Biochemist: The target is the Swiss Army Knife RNA repair protein from Ostreococcus, a HAD domain-containing protein, or possibly one domain of it. What is the site like?

Structural biologist: It is mostly loops, edged by helices, and mixes charged and hydrophobic side chains. Every structure here is computed rather than measured, as is every verdict on whether binding rises, falls or holds.

Biochemist: The target sequence is: MATDASETMVEDAVGAEDGFEELHVFDFDGTLVDTPTPKEGMRSYEIATGREWPFQGWWGRAESLEPPLTMASGPALDEYRESAANATVARVMMTGRRGKLRQSVEAVMRSFDINCHEHIFNCTGHDTLSYKQNELRRLVKKYKPKRVRIWEDRISHAREFQDMDVEFRSTHGVESWRVTLVEPSNDF

Our first parent sequence, a helical minibinder of 93 residues, is: QSEVLDAYRYFREYLDRVRALKAAGNRAEFLRTKKIFKRRLARELAELYEELEEARERAERNPANADRYRRMLRRYRRDAKFLLLFERELDAI

Folding the sequences together gives this model.
């Protein structure tokens, strides 16, 4: 029988064989998919229909994700595809959009061949930042990854996620914590 | 860590980058960078306004949590003020 000291570090056989070494968390709007900003989308809606945007708000409307509006590839889509090609990576989409938009968001994701292990929506009574930070804590506990990568297009949120590095390195065994602030597409 | 960056310093740095490109005479990259940053600010403001409106509604519906939502409203109003200032500064460049 071979004697290898590294074998004493196996956590559990199921985790090691099914396990993920990395957790990759992608924002949706402006990250995986270049969705219109409200000003752009309302203008495009008016051009396409001859009518002003008839709804209250933008981000909470399923219509912001539907024809006649069109979506483009997001700045992190290539990195998502690299993640999807790597079986050791748990892929998560985490959006500030509300749960009532799940069907609409997932339809857009399918049109870009995006499918994650989890699709997380803000169904809480919390502001978007607090909700996302709590979900990141849950995800690290669930997947127990050695490496965490987060893609985000909101500057204030990306900075707050980067500051969580200390928490996870000291208490959860995370070896690497990286936040990427994506650039918006200017393909208009 | 004690060197946590202020989000508004990050936006300030982008403004300085746009100014530097203009001063250097790199007109193509200046216009491109200005457009990209303008779009980023517009997205940030739009999302903030949605969160502000939601916080206002929750403060009205949930008296037991009203102080929490009022604190969120004050934060969001302050952030909106700064983002609007950055947008005006960018437009003036």
């Amino acid at each position: 029988m071979a004697t290898d000291a590294s074998e004493t570090m196996v956590e559990d056989a199921v985790g090691a064989e099914d396990g993920f070494e990395e957790l990759h968390v992608f924002d949706f709007d402006g990250t995986l998919v270049d969705t219109p900003t409200p000003k752009e989308g309302m203008r495009s809606y008016e051009i396409a229909t001859g009518r002003e945007w008839p709804f209250q708000g933008w981000w909470g409307r399923a219509e912001s994700l539907e024809p006649p509006l069109t979506m483009a590839s997001g700045p992190a889509l290539d990195e998502y595809r690299e993640s999807a090609a790597n079986a050791t990576v748990a892929r998560v989409m985490m959006t500030g959009r509300r749960g009532k938009l799940r069907q609409s968001v997932e339809a857009v994701m399918r049109s870009f061949d995006i499918n994650c292990h989890e699709h997380i929506f803000n169904c809480t009574g919390h502001d978007t930042l607090s909700y996302k930070q709590n979900e990141l804590r849950r995800l690290v506990k669930k997947y127990k990854p050695k490496r965490v990568r987060i893609w985000e297009d909101r500057i204030s949120h990306a900075r707050e996620f980067q500051d969580m590095d200390v928490e996870f390195r000291s208490t959860h065994g995370v070896e690497s914590w990286r936040v990427t602030l994506v650039e918006p597409s200017n393909d208009f | 860590q004690s060197e946590v960056l202020d989000a508004y310093r990050y936006f300030r740095e982008y403004l300085d980058r746009v100014r530097a490109l203009k001063a250097a005479g790199n007109r193509a990259e200046f216009l491109r960078t200005k457009k990209i940053f303008k779009r980023r600010l517009a997205r940030e403001l739009a999302e903030l306004y949605e969160e502000l409106e939601e916080a206002r509604e929750r403060a009205e519906r949930n008296p037991a949590n009203a102080d929490r939502y009022r604190r969120m409203l004050r934060r969001y109003r302050r952030d909106a003020k700064f983002l609007l200032l950055f947008e005006r500064e960018l437009d003036a460049i």

Binder Y10 rests on target I155 and L181, and R68 hydrogen-bonds to target H126. Binder R43 forms salt bridges with target D34 and D153 and contacts T35 and T37. With Y to R at position 10, R to V at 43 and R to Y at 68, should we expect improvement?

Structural biologist: No, expect a steep decline. The design has no reliable pose, so its contacts cannot be read. Losing R43's charge pairing is a plausible cause, but the replacements are not separated.

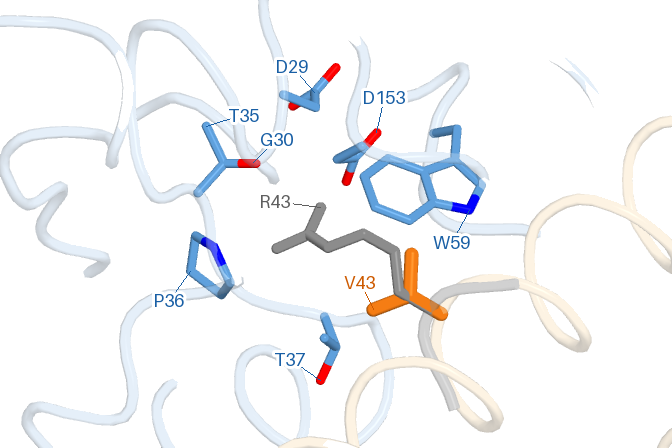
R to V at position 43, overlaid on the parent's pose near target D29, T35, T37 and D153, with the old side chain gray, the new one orange and target residues blue. These views use one predicted model apiece and draw its polar contacts as dashes; the text follows the consensus of the predictions, so the two can differ.

Biochemist: Binder E3, in the opening loop, has no lasting target contact. Would E to A at position 3 make the binder better?

Structural biologist: Probably, yes. A3 settles against target E160, where a glutamate would likely be repelled. This becomes the parent sequence.

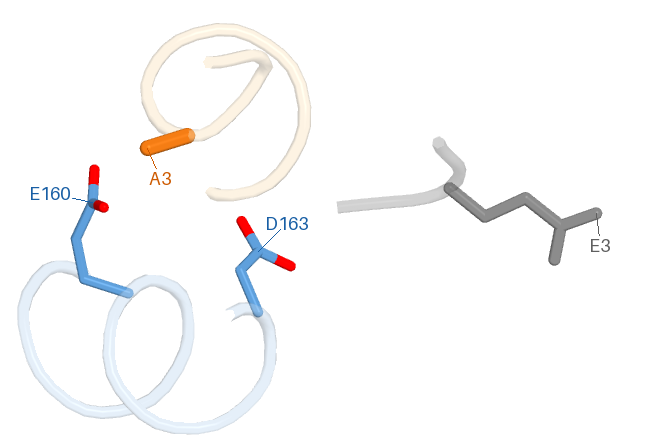
E to A at position 3, with the old binder overlaid on the new pose, near target E160 and D163.

Biochemist: Binder I36 touches target P184 and N186, while A59 has no steady partner. Binder E47 lies against target W59 and pairs with R154, close to acidic D153. Are I to L at position 36, E to L at 47 and A to L at 59 favourable?

Structural biologist: Yes, they are predicted to be, and all carry forward. L36 keeps the same neighbours, L59 stays off the target, and binder R17 gains a salt bridge to target E183. L47 still covers target W59 and R154. Shedding a charge near D153 may outweigh its lost salt bridge, though the credit is shared.

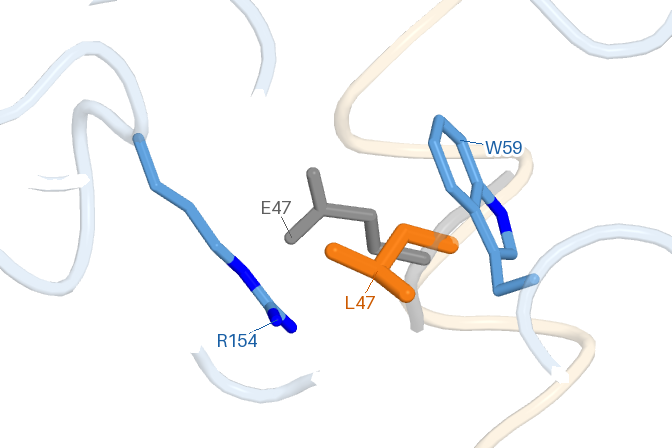
E to L at position 47, beside target W59 and R154.

Biochemist: Besides that L47, binder E50 hydrogen-bonds to the backbone of target W58 and W59, and binder R78 sits near the similarly charged target R159. Should we expect a gain from L to N at position 47, E to N at 50 and R to Y at 78?

Structural biologist: No, expect a large decline. N47 loses target W59, N50 loses the backbone bonds, and Y78 finds no partner. Short polar side chains may cover the tryptophan poorly.

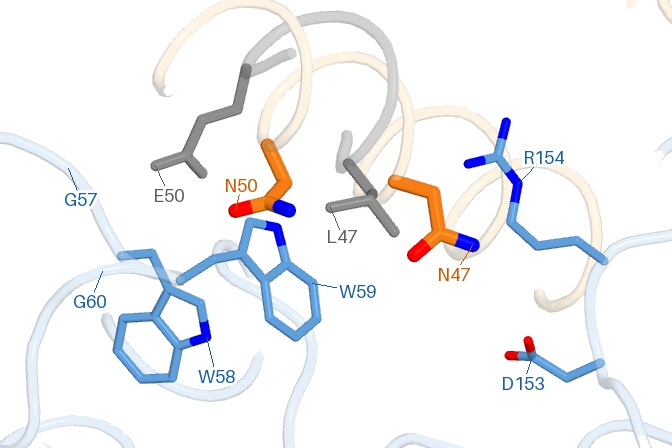
L to N at position 47 and E to N at 50, near target W58, W59 and R154.

Biochemist: Binder R43 holds target D34 and D153, E50 meets the target's tryptophan loop, and E54 pairs with target R98. Would R to D at position 43, E to L at 50 and E to H at 54 help?

Structural biologist: Probably not; the design looks far worse. None of the new residues keeps a steady target contact. I suspect D43 most, since it brings an acid toward acids.

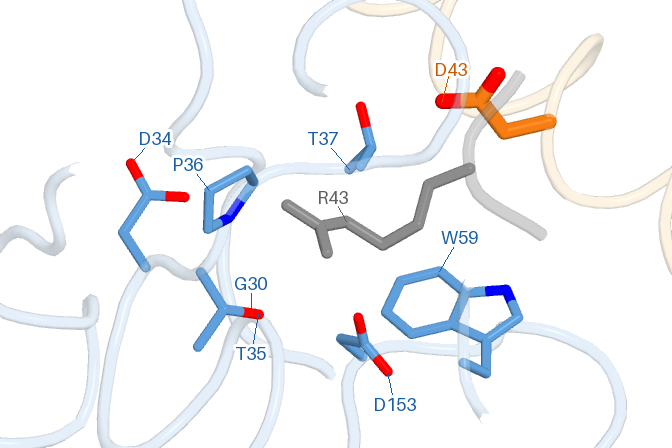
R to D at position 43, near target D34, T35 and D153.

Biochemist: Binder D6 grazes target R159, F11 leans on target I155, and D79 brushes target S156 and R159. Are D to N at position 6, F to L at 11 and D to Y at 79 favourable?

Structural biologist: No, they are predicted to be unfavourable. N6 touches target R159 and hydrogen-bonds to E160, L11 hardly reaches I155, and Y79 rests on S156. These contacts do not clearly explain the decline.

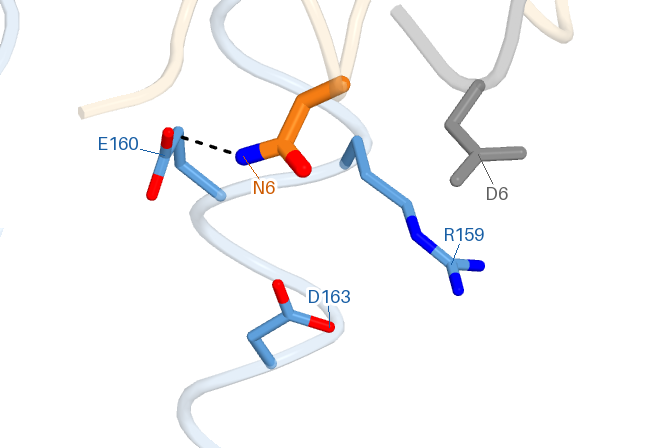
D to N at position 6, with the old binder overlaid on the new pose, near target R159 and E160.

Biochemist: Binder R68 now only skims target G125 and H126, as D79 does S156 and R159. If we introduce R to Y at position 68 and D to Y at 79, should we expect improvement?

Structural biologist: No, expect a decline. Y68 hydrogen-bonds to target D127 and Y79 meets S156, but binder R43 loses its salt bridge to target D153. Y79 is common to this design and the previous one, which suggests a poor fit without proving it.

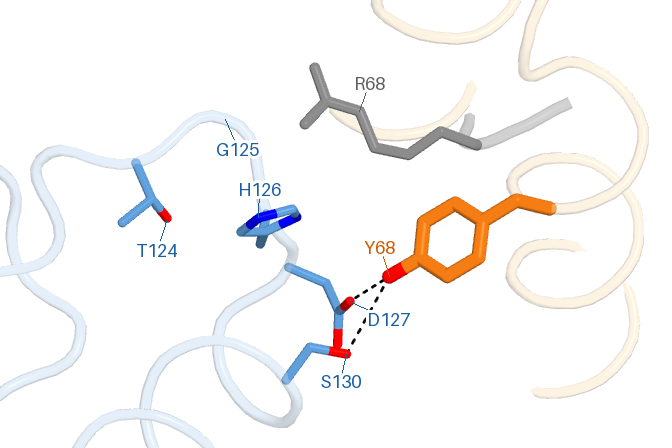
R to Y at position 68, near target G125, H126 and D127.

Biochemist: Binder R58 hydrogen-bonds to the backbone of target G125, near positively charged R98. Binder Y76 lightly touches target D127 and T128. Would R to T at position 58 and Y to N at 76 be better?

Structural biologist: Probably not; it looks unchanged. T58 leaves the target and N76 just brushes target R154. Relief from repulsion may offset the lost bond. We keep the parent sequence.

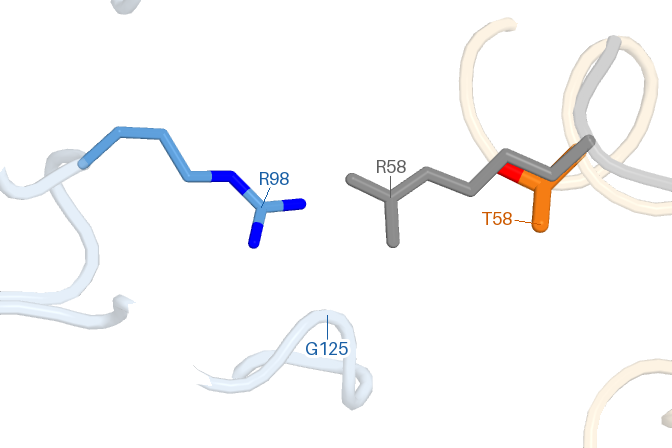
R to T at position 58, near target R98 and G125.

Biochemist: Binder Y8 has no stable contact, and A46 sits against target P38. Are Y to R at position 8 and A to S at 46 favourable?

Structural biologist: Yes, the prediction is favourable, and both join the parent sequence. R8 stays off the target, while S46 keeps target P38 and adds a hydrogen bond to W59. That small hydroxyl is the likelier contributor, though it is not isolated.

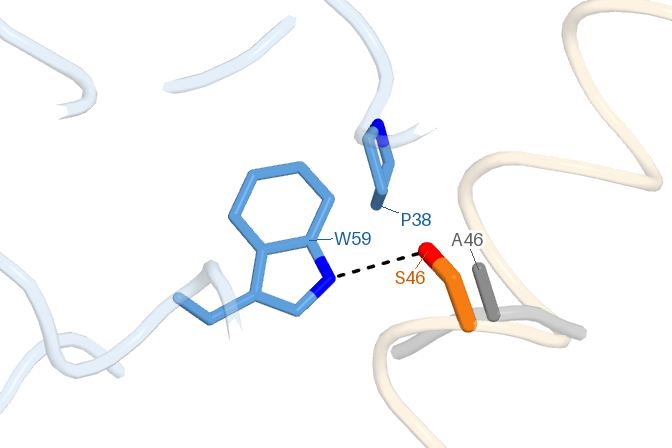
A to S at position 46, beside target P38 and W59.

Biochemist: Binder E54 forms a salt bridge with target R98. Should we expect improvement from E to F at position 54?

Structural biologist: No, expect no meaningful change, so E54 stays. The ring lies against R98, and that packing may substitute for the charge pair.

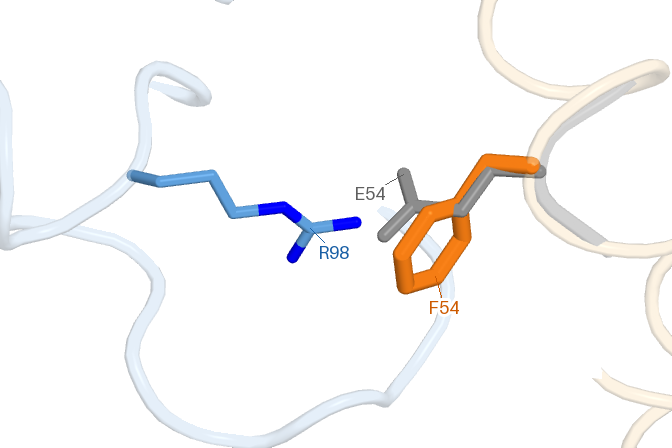
E to F at position 54, beside target R98.

Biochemist: Binder R43 bridges target D34 and D153, hydrogen-bonds to T35, and lies along T37 and W59. Would R to E at position 43 alone make the binder better?

Structural biologist: Probably not; it looks much worse. E43 loses those contacts and faces the negative charge of target D153, while binder R39 lets go of target D34. This acidic patch seems to need a long, positive side chain, which also fits the designs with V43 and D43.

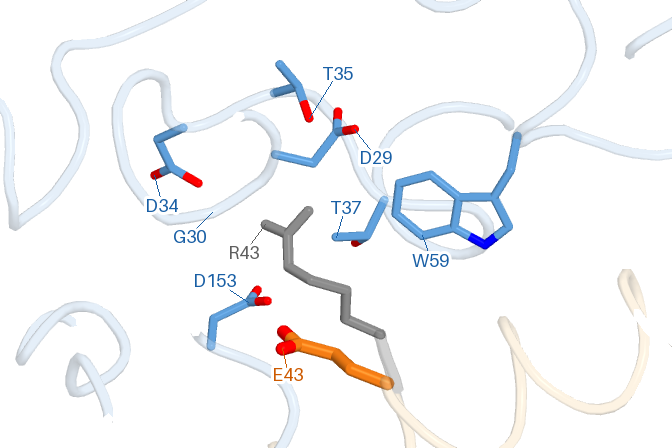
R to E at position 43, near target D34, T35 and D153.

Biochemist: Binder R40 touches target I155 and P184 and hydrogen-bonds to the V182 backbone. Binder M72 rests on target D127. Are R to Q at position 40 and M to L at 72 favourable?

Structural biologist: They are predicted to be neutral, and neither is kept. Q40 bonds to the backbone of target D153 and V182 and retains P184, while L72 retains D127. Position 40 may need a hydrogen-bond donor more than a charge.

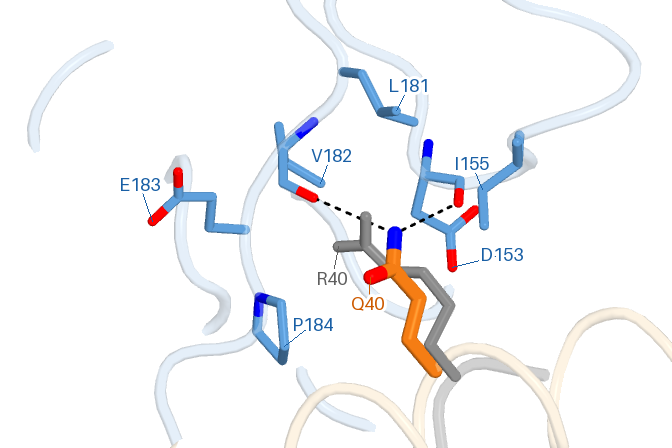
R to Q at position 40, near target D153, V182 and P184.

Biochemist: Binder E50 lies along target G57, W58 and W59, bonding to the tryptophans' backbone. With E to Q at position 50, should we expect a gain?

Structural biologist: No, expect little change, so E50 stays. Q50 keeps only the packing on target W59. The backbone bonds therefore seem dispensable, and their loss alone is unlikely to explain the decline with N50.

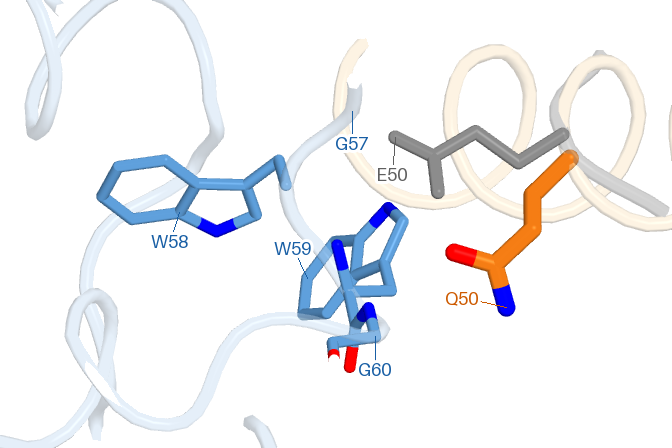
E to Q at position 50, beside target G57, W58 and W59.

Biochemist: Binder R39 forms salt bridges with target D34 and E40 and touches F188. Binder E51 pairs with target R154 and hydrogen-bonds to T128. Would R to Y at position 39 and E to Y at 51 help?

Structural biologist: Probably not; it looks far worse, and the pose shifts. Y39 meets target P184 and F188, and Y51 still bonds to T128, but their salt bridges are gone. Those charge pairs may hold the helix in register, though I cannot apportion the loss.

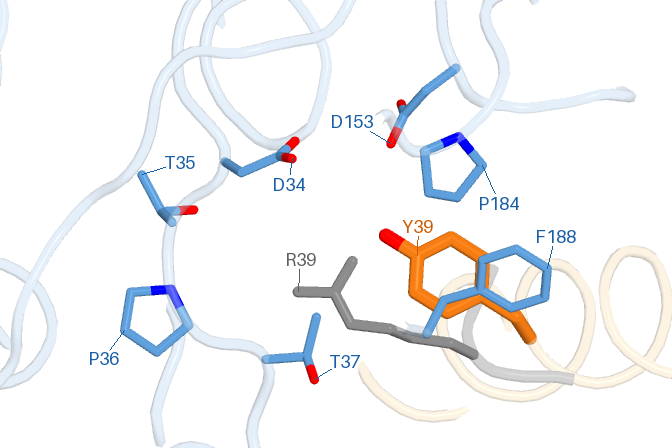
R to Y at position 39, near target D34, P184 and F188.

Biochemist: Binder F11 leans on target I155, and R68 grazes target G125 and H126. Are F to M at position 11 and R to H at 68 favourable?

Structural biologist: Yes, they are predicted to be, and both enter the parent sequence. Neither touches the target steadily, so any benefit looks indirect. Elsewhere, binder R58 regains a hydrogen bond to target G125, and binder Y76 forms one with target D127.

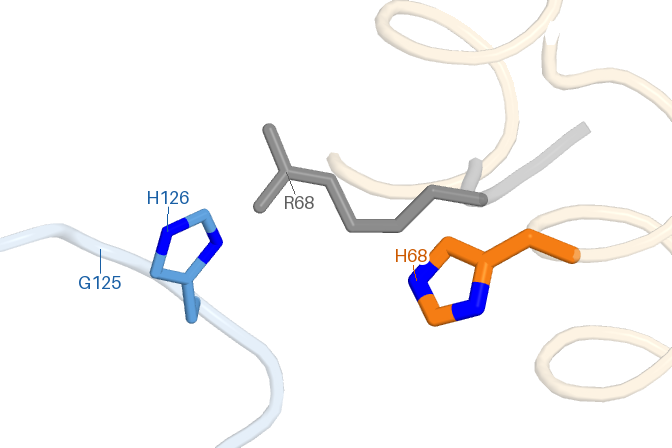
R to H at position 68, near target G125 and H126.

Biochemist: Binder M72 still rests on target D127. Should we expect improvement from M to Q at position 72?

Structural biologist: No, expect about the same, so M72 stays. Q72 makes the same contact, as leucine did, suggesting that reach matters more than polarity here.

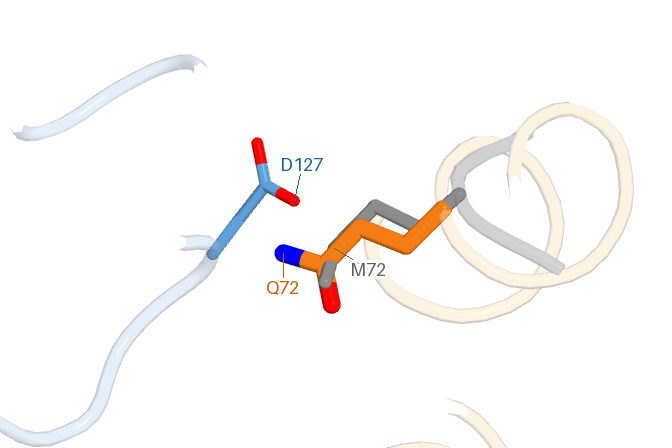
M to Q at position 72, beside target D127.

Biochemist: Binder Y14 skims target V182 and P184, and R58 bonds to the target's G125 backbone. Would Y to K at position 14 and R to N at 58 be better?

Structural biologist: Probably not; it looks unchanged, and neither is kept. K14 gains a salt bridge to target E183 while N58 loses contact. The effects may cancel, or both may be small.

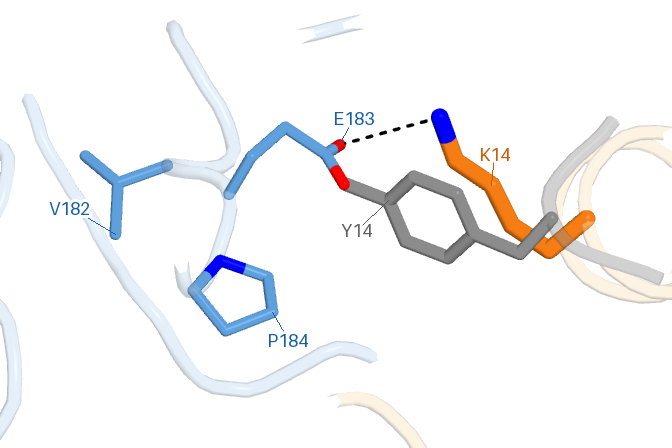
Y to K at position 14, near target V182, E183 and P184.

Biochemist: Binder R17 pairs with target E183, and S46 touches target P38 and hydrogen-bonds to W59. Are R to K at position 17 and S to A at 46 favourable?

Structural biologist: No, the prediction is unfavourable. K17 loses its salt bridge, and A46 keeps P38 but cannot bond to W59. This fits a useful role for the serine, although the shorter lysine could also be responsible.

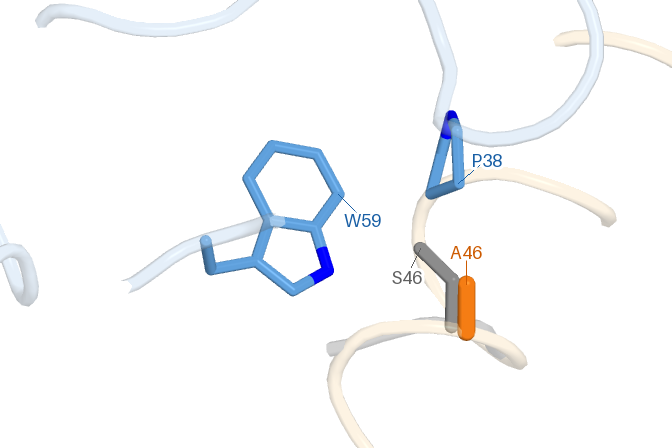
S to A at position 46, beside target P38 and W59.

Biochemist: Which design comes out best overall?

Structural biologist: The one with A3, R8, M11, L36, S46, L47, L59 and H68. It is predicted to be far better than the start, with a confidently modelled interface.

Its sequence is: QSAVLDARRYMREYLDRVRALKAAGNRAEFLRTKKLFKRRLARELSLLYEELEEARERLERNPANADHYRRMLRRYRRDAKFLLLFERELDAI

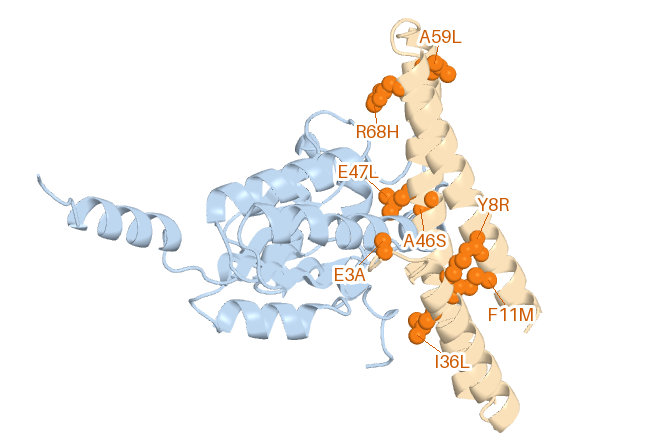
The final complex, with the target pale blue, the binder pale orange and side chains that differ from the start as orange spheres.

Biochemist: What does this target want from a binder?

Structural biologist: The predictions favour a second helix that matches the site's charges. Arginine at binder position 43, facing target D34 and D153, has the clearest support. Binder R39 pairs with target D34 and E40, while binder E44 and E51 pair with target R154. Around target W59, the predictions favour leucine at 47 and probably serine at 46. Position 40 suits a long donor that reaches the target's backbone, and arginine at 17 reaches target E183. Positions 54, 58 and 72 look tolerant.

The predictions argue against acids at 43 and against glutamate at 3, near target E160. Less certainly, since these came with other replacements, they disfavour valine at 43, asparagine at 47, and tyrosine at 39, 51 or 79.